# Reviewing a nanobody against a Listeria DUF6941 protein

An asparagine on a β-strand marked the binding site of this target, a DUF6941 family protein from Listeria. In the starting model, its backbone paired with the nanobody's CDR3 loop, and it also formed hydrogen bonds with a nanobody asparagine and tryptophan. All structures and binding effects described here were predicted by computer, and none was measured in a laboratory.

Target sequence: MTRIASFVCCLALNQDDNQIKIVNPINTVKLKRLPNNFSFIINFTLVDFDANTENLLKVTIKDPSDKIVFDSGELPYPKGYINDNKTTNSINIALNLSNLMIESFGEYNIFIKSHEKQIDSFPLYFEEDGSYEQ

Starting nanobody: EVQLVESGGGLVQAGGSLRLSCAASGFTGRYLGTTWYRQAPGKEREWVAAIYSDGSTGYADSVKGRFTISRDNSKNTVYLQMNSLKPEDTAVYYCNVRVELYPWLTLGYWGQGTQVTVSS

The two are predicted to dock like this:
Amino acid sequence: MTRIASFVCCLALNQDDNQIKIVNPINTVKLKRLPNNFSFIINFTLVDFDANTENLLKVTIKDPSDKIVFDSGELPYPKGYINDNKTTNSINIALNLSNLMIESFGEYNIFIKSHEKQIDSFPLYFEEDGSYEQ
Amino acid sequence: EVQLVESGGGLVQAGGSLRLSCAASGFTGRYLGTTWYRQAPGKEREWVAAIYSDGSTGYADSVKGRFTISRDNSKNTVYLQMNSLKPEDTAVYYCNVRVELYPWLTLGYWGQGTQVTVSS
């Protein structure tokens, strides 16, 4: 059944290197003020999907009040074709989100759906940078 | 439909050569590059070599000078020429083809793998 592997939010993938590397993985982002813009990458691998069916991916992000702040729409990803014995189907997916508007602090949730079914969700936290709060 | 087929693996004596192929068809989007990985039994997948859309290449230290990656754009096929093979090169070799479907979306397709076995 379709699953998510290797989910990470990060600031960059090193695409000019001899390797693809996750640069600056993030789970909590500190911001000095709101509203603000934040750019990052959502990287994951879909595994064990049916190579012979149409596959539609949808990624949404909701803010702490459950308001949608990003919606990819339905994204086709290619059907796999396998000539030989059953093997694991997998595809790497990297979404480059530029200037996502951040209007509240708290837990944001990244939801991933394939074929109208929610596969999983992952938190990303935005917090006030308290370095000035003396 | 997108298809990636690796071929060219097999059994070879140490010091020998093999040429792997990664043939791609049915792609949509802008080609970014192709990367070869390998995985020996009980080990994690290891990066081997890459070729990018601008023609630049890169190699892991363990294969520099012995392996050469190249691309035939007319056939959408990437080759890995492996010379001076060692028993340590024994692994399943996988290709991963990356494309940009939209400026904000990159997809990486995996092949099924081809076995390379180097005997002493």

Residues are numbered sequentially along each chain, without an antibody numbering scheme. Each mutant was made from the running best, initially the starting nanobody, and compared with it.

## Mutant 1: T106Y

Thr106 in the binder's CDR3, whose backbone hydrogen-bonded to that of target Ala94, became tyrosine. The calculation disfavored the change, and it was not kept. The mutant could not be placed reliably on the target. Tyrosine can make the same backbone bond, so the original contact did not explain the loss.

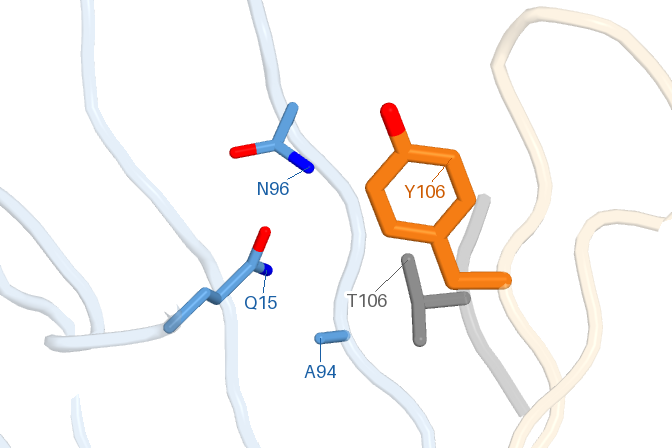
T106Y overlaid on the earlier design's pose, with the old side chain gray, the new one orange, and target Gln15, Ala94 and Asn96 blue. In every panel, a dashed line is a polar contact in that particular model; the text follows the consensus of the predictions, so the two can differ.

## Mutant 2: Y102N

Asparagine replaced CDR3 Tyr102, which only grazed target Leu75. The result was a large predicted loss, and the running best stood. No trustworthy binding geometry emerged. So light a contact hardly accounted for the loss, although the aromatic ring may have helped to shape the loop.

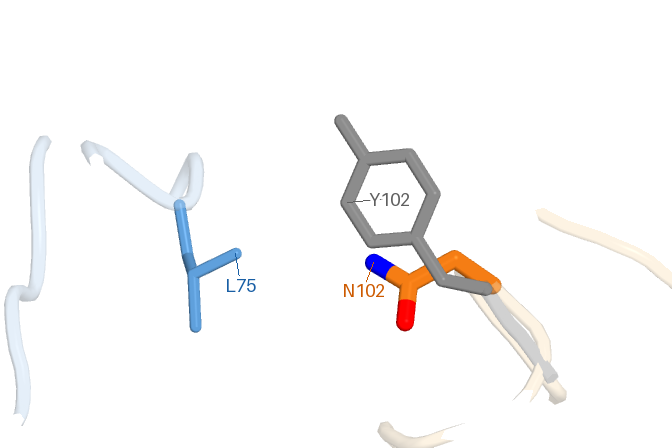
Y102N beside target Leu75.

## Mutant 3: N96S and L101Y

Two CDR3 residues changed together. Binder Asn96, hydrogen-bonded to target Asn92, became serine, and binder Leu101, at the edge of target Pro76, became tyrosine. The modelled interface deteriorated sharply, and both changes were dropped. The new contacts were uncertain. Serine may have been too short for the hydrogen bond, or tyrosine too bulky for its place, but their effects could not be separated.

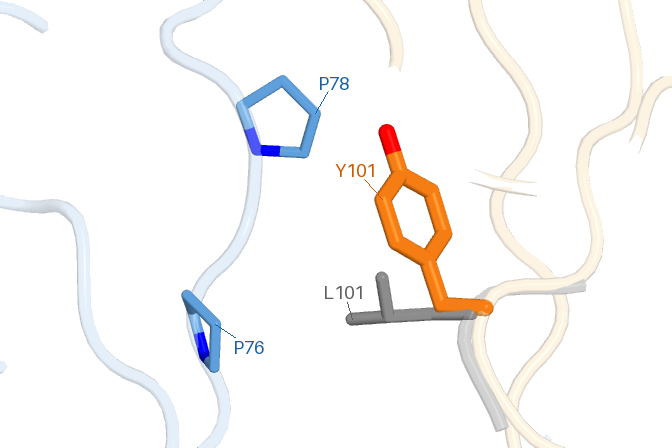
L101Y near target Pro76 and Pro78.

## Mutant 4: Y102A

Binder Tyr102, with its glancing contact to target Leu75, was trimmed to alanine. This was predicted to impair binding, so tyrosine stayed. The complex was again poorly defined, though the loss was smaller than with asparagine. Both results would fit a position that preferred a large ring and tolerated a small nonpolar group better than a polar amide.

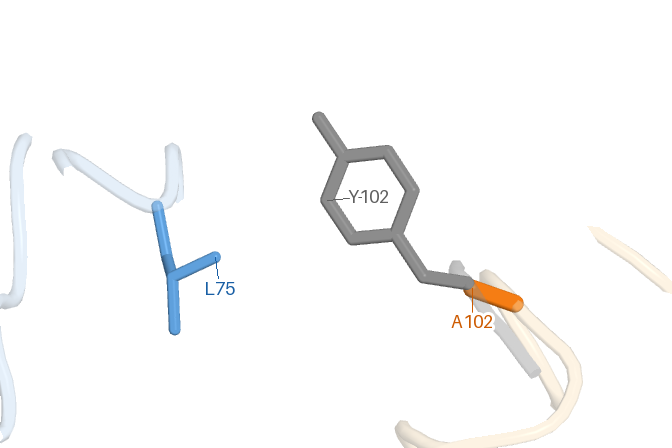
Y102A beside target Leu75.

## Mutant 5: Y59T and R98P

CDR2 Tyr59, which brushed target Asn18, became threonine, while CDR3 Arg98, which rested against target Ile20, became proline. The pair was strongly disfavored by the calculation and discarded. Its placement was unreliable. Proline removes a backbone hydrogen-bond donor and could have distorted the base of CDR3, but a contribution from Y59T could not be excluded.

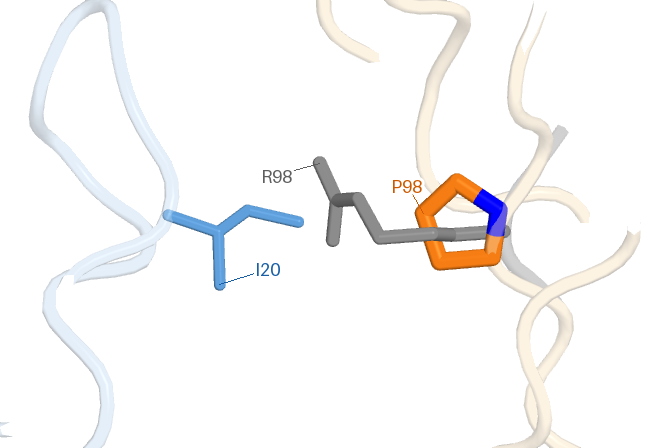
R98P overlaid on the earlier design's pose, with target Ile20.

## Mutant 6: L105G

CDR3 Leu105, which lay against target Leu75 and Leu95, became glycine. The change was predicted to diminish binding greatly and was rejected. No dependable contacts could be read from the model. Removing the side chain probably uncovered the hydrophobic patch and may also have loosened the loop.

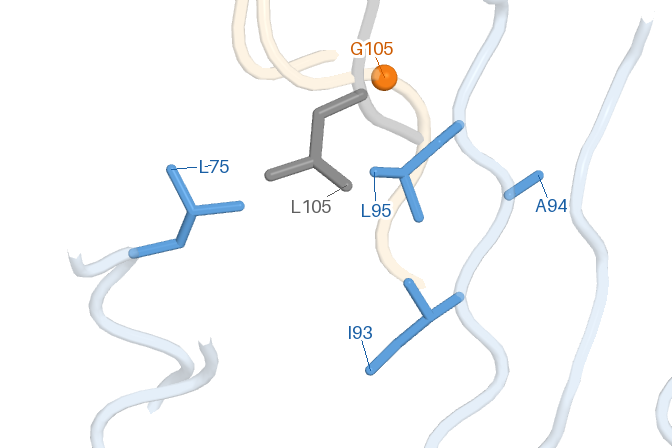
L105G overlaid on the earlier design's pose, with target Leu75, Ile93, Ala94 and Leu95.

## Mutant 7: G58Q and R98V

Glutamine replaced CDR2 Gly58, in marginal contact with target Asn18, and valine replaced binder Arg98, the neighbor of target Ile20. A large predicted loss followed, and neither change was retained. The model settled on no clear arrangement. Valine, though hydrophobic, may have lacked arginine's reach, and glutamine may have crowded the target loop. Neither was tested alone.

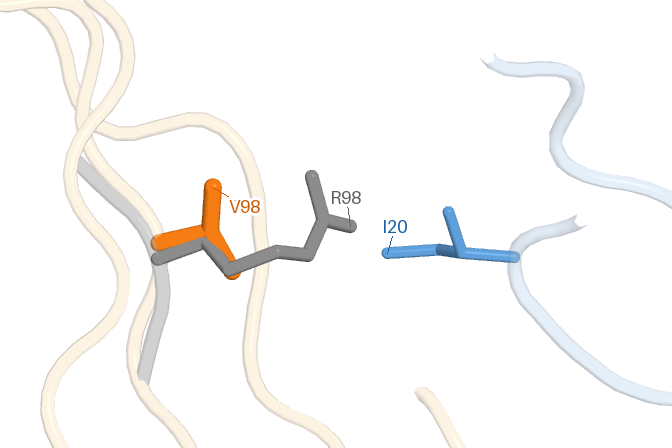
R98V near target Ile20.

## Mutant 8: Y109F

CDR3 Tyr109, which sat against target Pro78 and Ile91, became phenylalanine. The modelled interface deteriorated, leaving the running best in place. The mutant's position on the target was uncertain. Only the hydroxyl had been removed, which suggested a use for a polar tip, although the starting contacts showed no hydrogen bond to explain it.

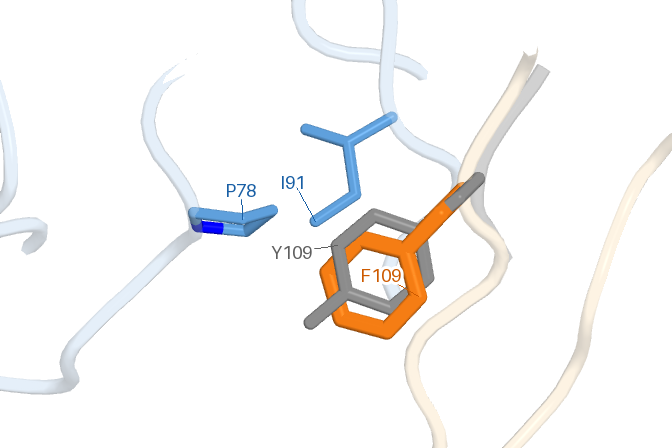
Y109F with target Pro78 and Ile91.

## Mutant 9: G58T

Binder Gly58, which just reached target Asn18, became threonine. The calculation disfavored this mutant, and glycine remained. Its contacts could not be assigned with confidence. A branched side chain may have fitted poorly near the target loop or restricted the CDR2 backbone.

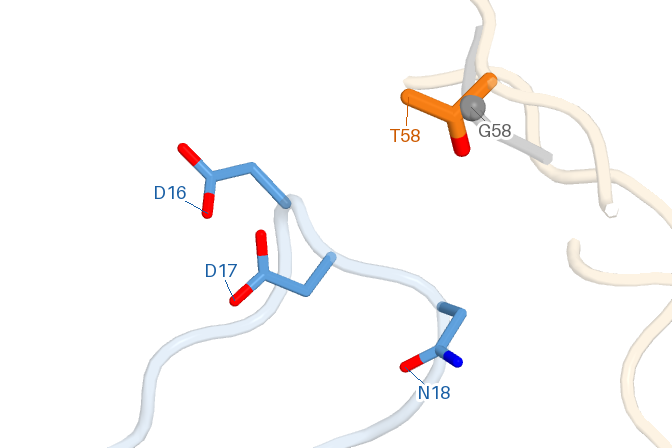
G58T near target Asp16, Asp17 and Asn18.

## Mutant 10: R98G

Binder Arg98, lying against target Ile20, was changed on its own to glycine. This was predicted to impair binding severely and was not carried forward. No well-defined complex resulted. Taken with the mutants carrying proline and valine here, the result suggested that arginine's length or charged tip mattered, either at the interface or in supporting CDR3.

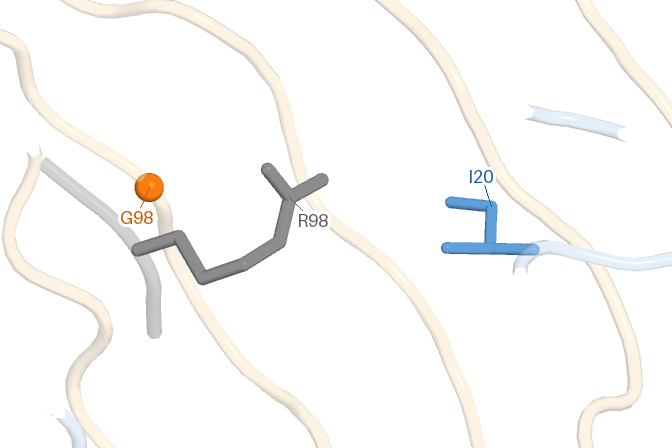
R98G near target Ile20.

## Mutant 11: L105F

Phenylalanine replaced binder Leu105 at its contact with target Leu75 and Leu95. The outcome was a large predicted loss, and the running best was unchanged. The nanobody's placement was too doubtful to interpret. Hydrophobic character alone was apparently insufficient, and the flat ring may have fitted less well than branched leucine.

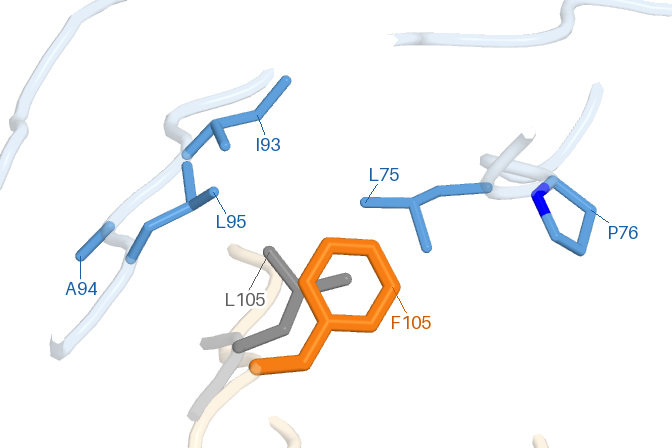
L105F overlaid on the earlier design's pose, with target Leu75, Pro76, Ile93, Ala94 and Leu95.

## Mutant 12: L105Y

Tyrosine replaced binder Leu105 at the same contact with target Leu75 and Leu95. The modelled interface improved, and this mutant became the running best.

Tyr105 kept contact with both leucines, reached target Pro76 and Ile93, and hydrogen-bonded to the Pro76 backbone. Elsewhere, binder Leu107 gained contact with target Tyr77, while binder Gln112 lost target Ile82. Since phenylalanine had fared so poorly, the hydroxyl was the likely difference: its bond may have anchored the ring over the hydrophobic patch.

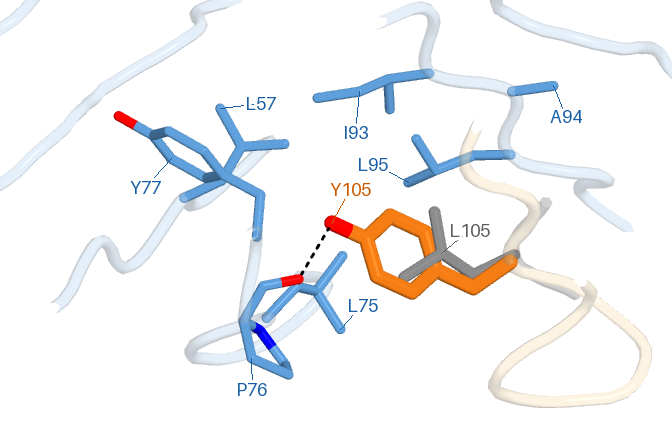
L105Y among target Leu57, Leu75, Pro76, Tyr77, Ile93, Ala94 and Leu95.

## Mutant 13: I51K

With L105Y in place, CDR2 Ile51, which had no persistent contact with the target, became lysine. The change was predicted to boost binding and joined the running best.

Lys51 made no lasting contact either. Binder Trp47 stopped packing against target Asn18, and binder Arg98 drew away from target Ile20. The contacts did not explain the gain, which may have come indirectly through the nanobody's conformation or charge.

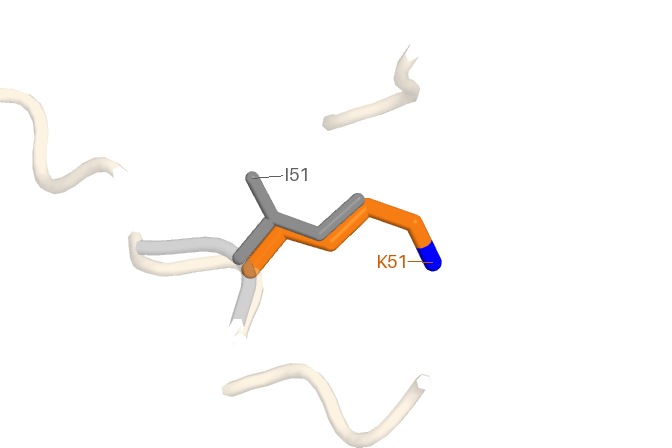
I51K, with no target residue close enough to be drawn.

## Mutant 14: Y31F and T106Y

In the design carrying L105Y and I51K, CDR1 Tyr31 became phenylalanine and CDR3 Thr106 became tyrosine. Tyr31 had no stable target contact, while Thr106 paired its backbone with target Ala94. The calculation favored the pair, and both changes entered the running best.

Phe31 likewise made no stable contact, and Tyr106 preserved the backbone bond, but the nanobody shifted on the target. Its framework Tyr94 gained a hydrogen bond to target Asn85 and contact with target Thr88, and its Arg98 returned to target Ile20. In exchange, binder Trp47 and Tyr52 lost their contacts with target Gln19 and Ile20, respectively, and the backbone of binder Thr57 lost a hydrogen bond to target Asn18.

T106Y alone had been disfavored in the starting nanobody, and Y31F was never isolated. The gain could therefore have come from either change in this new background, or from their combination.

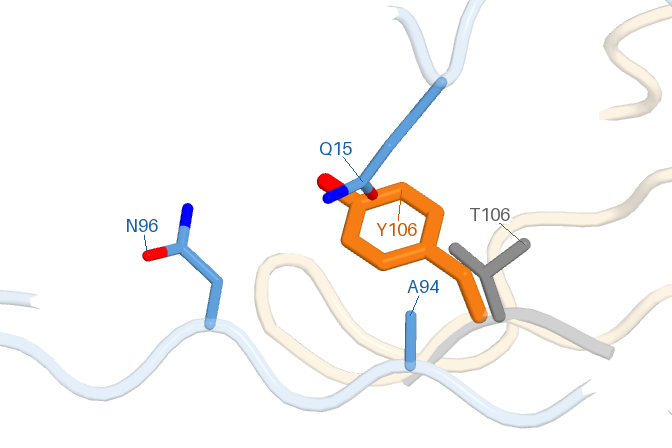
T106Y with target Gln15, Ala94 and Asn96.

## Mutant 15: L107K

CDR3 Leu107, nestled against target Tyr77 and Ile93, became lysine. This was predicted to diminish binding greatly, and leucine was retained. The model offered no reliable arrangement for the mutant. A plausible reason was the cost of burying a charged amine against aromatic and aliphatic side chains.

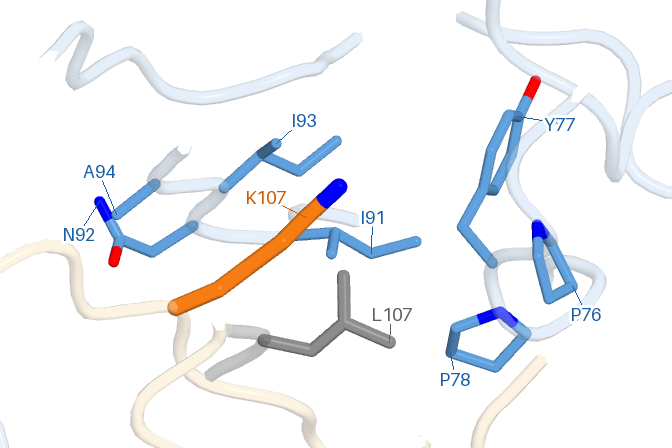
L107K overlaid on the earlier design's pose, with target Pro76, Tyr77, Pro78 and Ile91 through Ala94.

## The final design

Mutant 14 was the best overall, carrying Y31F, I51K, L105Y and T106Y. It showed a large predicted gain over the starting nanobody, and its interface was modelled with confidence.

Final nanobody: EVQLVESGGGLVQAGGSLRLSCAASGFTGRFLGTTWYRQAPGKEREWVAAKYSDGSTGYADSVKGRFTISRDNSKNTVYLQMNSLKPEDTAVYYCNVRVELYPWYYLGYWGQGTQVTVSS

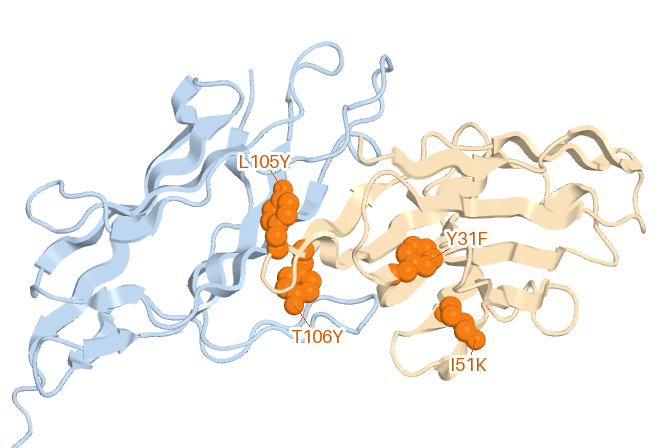
The whole final complex, with the target pale blue, the binder pale orange and the side chains that differ from the start as orange spheres.

## What this target wants from a binder

The predictions favored a CDR3 running alongside the target's strand, with the backbones of binder Trp104, Tyr106 and Gly108 bonded to those of target Asn96, Ala94 and Asn92. The intervening side chains covered a hydrophobic surface. Binder position 105 did best with tyrosine, combining a ring against target Leu75, Ile93 and Leu95 with a hydrogen bond to the Pro76 backbone. Position 107 suited nonpolar leucine against target Tyr77 and Ile93, and position 109 preferred tyrosine against target Pro78 and Ile91.

Around this core, the calculation favored keeping binder Tyr102 beside target Leu75, and binder Arg98, which in the final model touched target Ile20 and hydrogen-bonded to Asn92. Framework Tyr94 and Trp110 added hydrogen bonds and packing along the target loop from Tyr81 to Thr88, though neither was varied.

The predictions argued against glycine at binder positions 98 or 105, alanine or asparagine at 102, lysine at 107, threonine at 58, and phenylalanine at 105 or 109. At those last two positions, even against a hydrophobic surface, they favored a ring that carried a hydroxyl.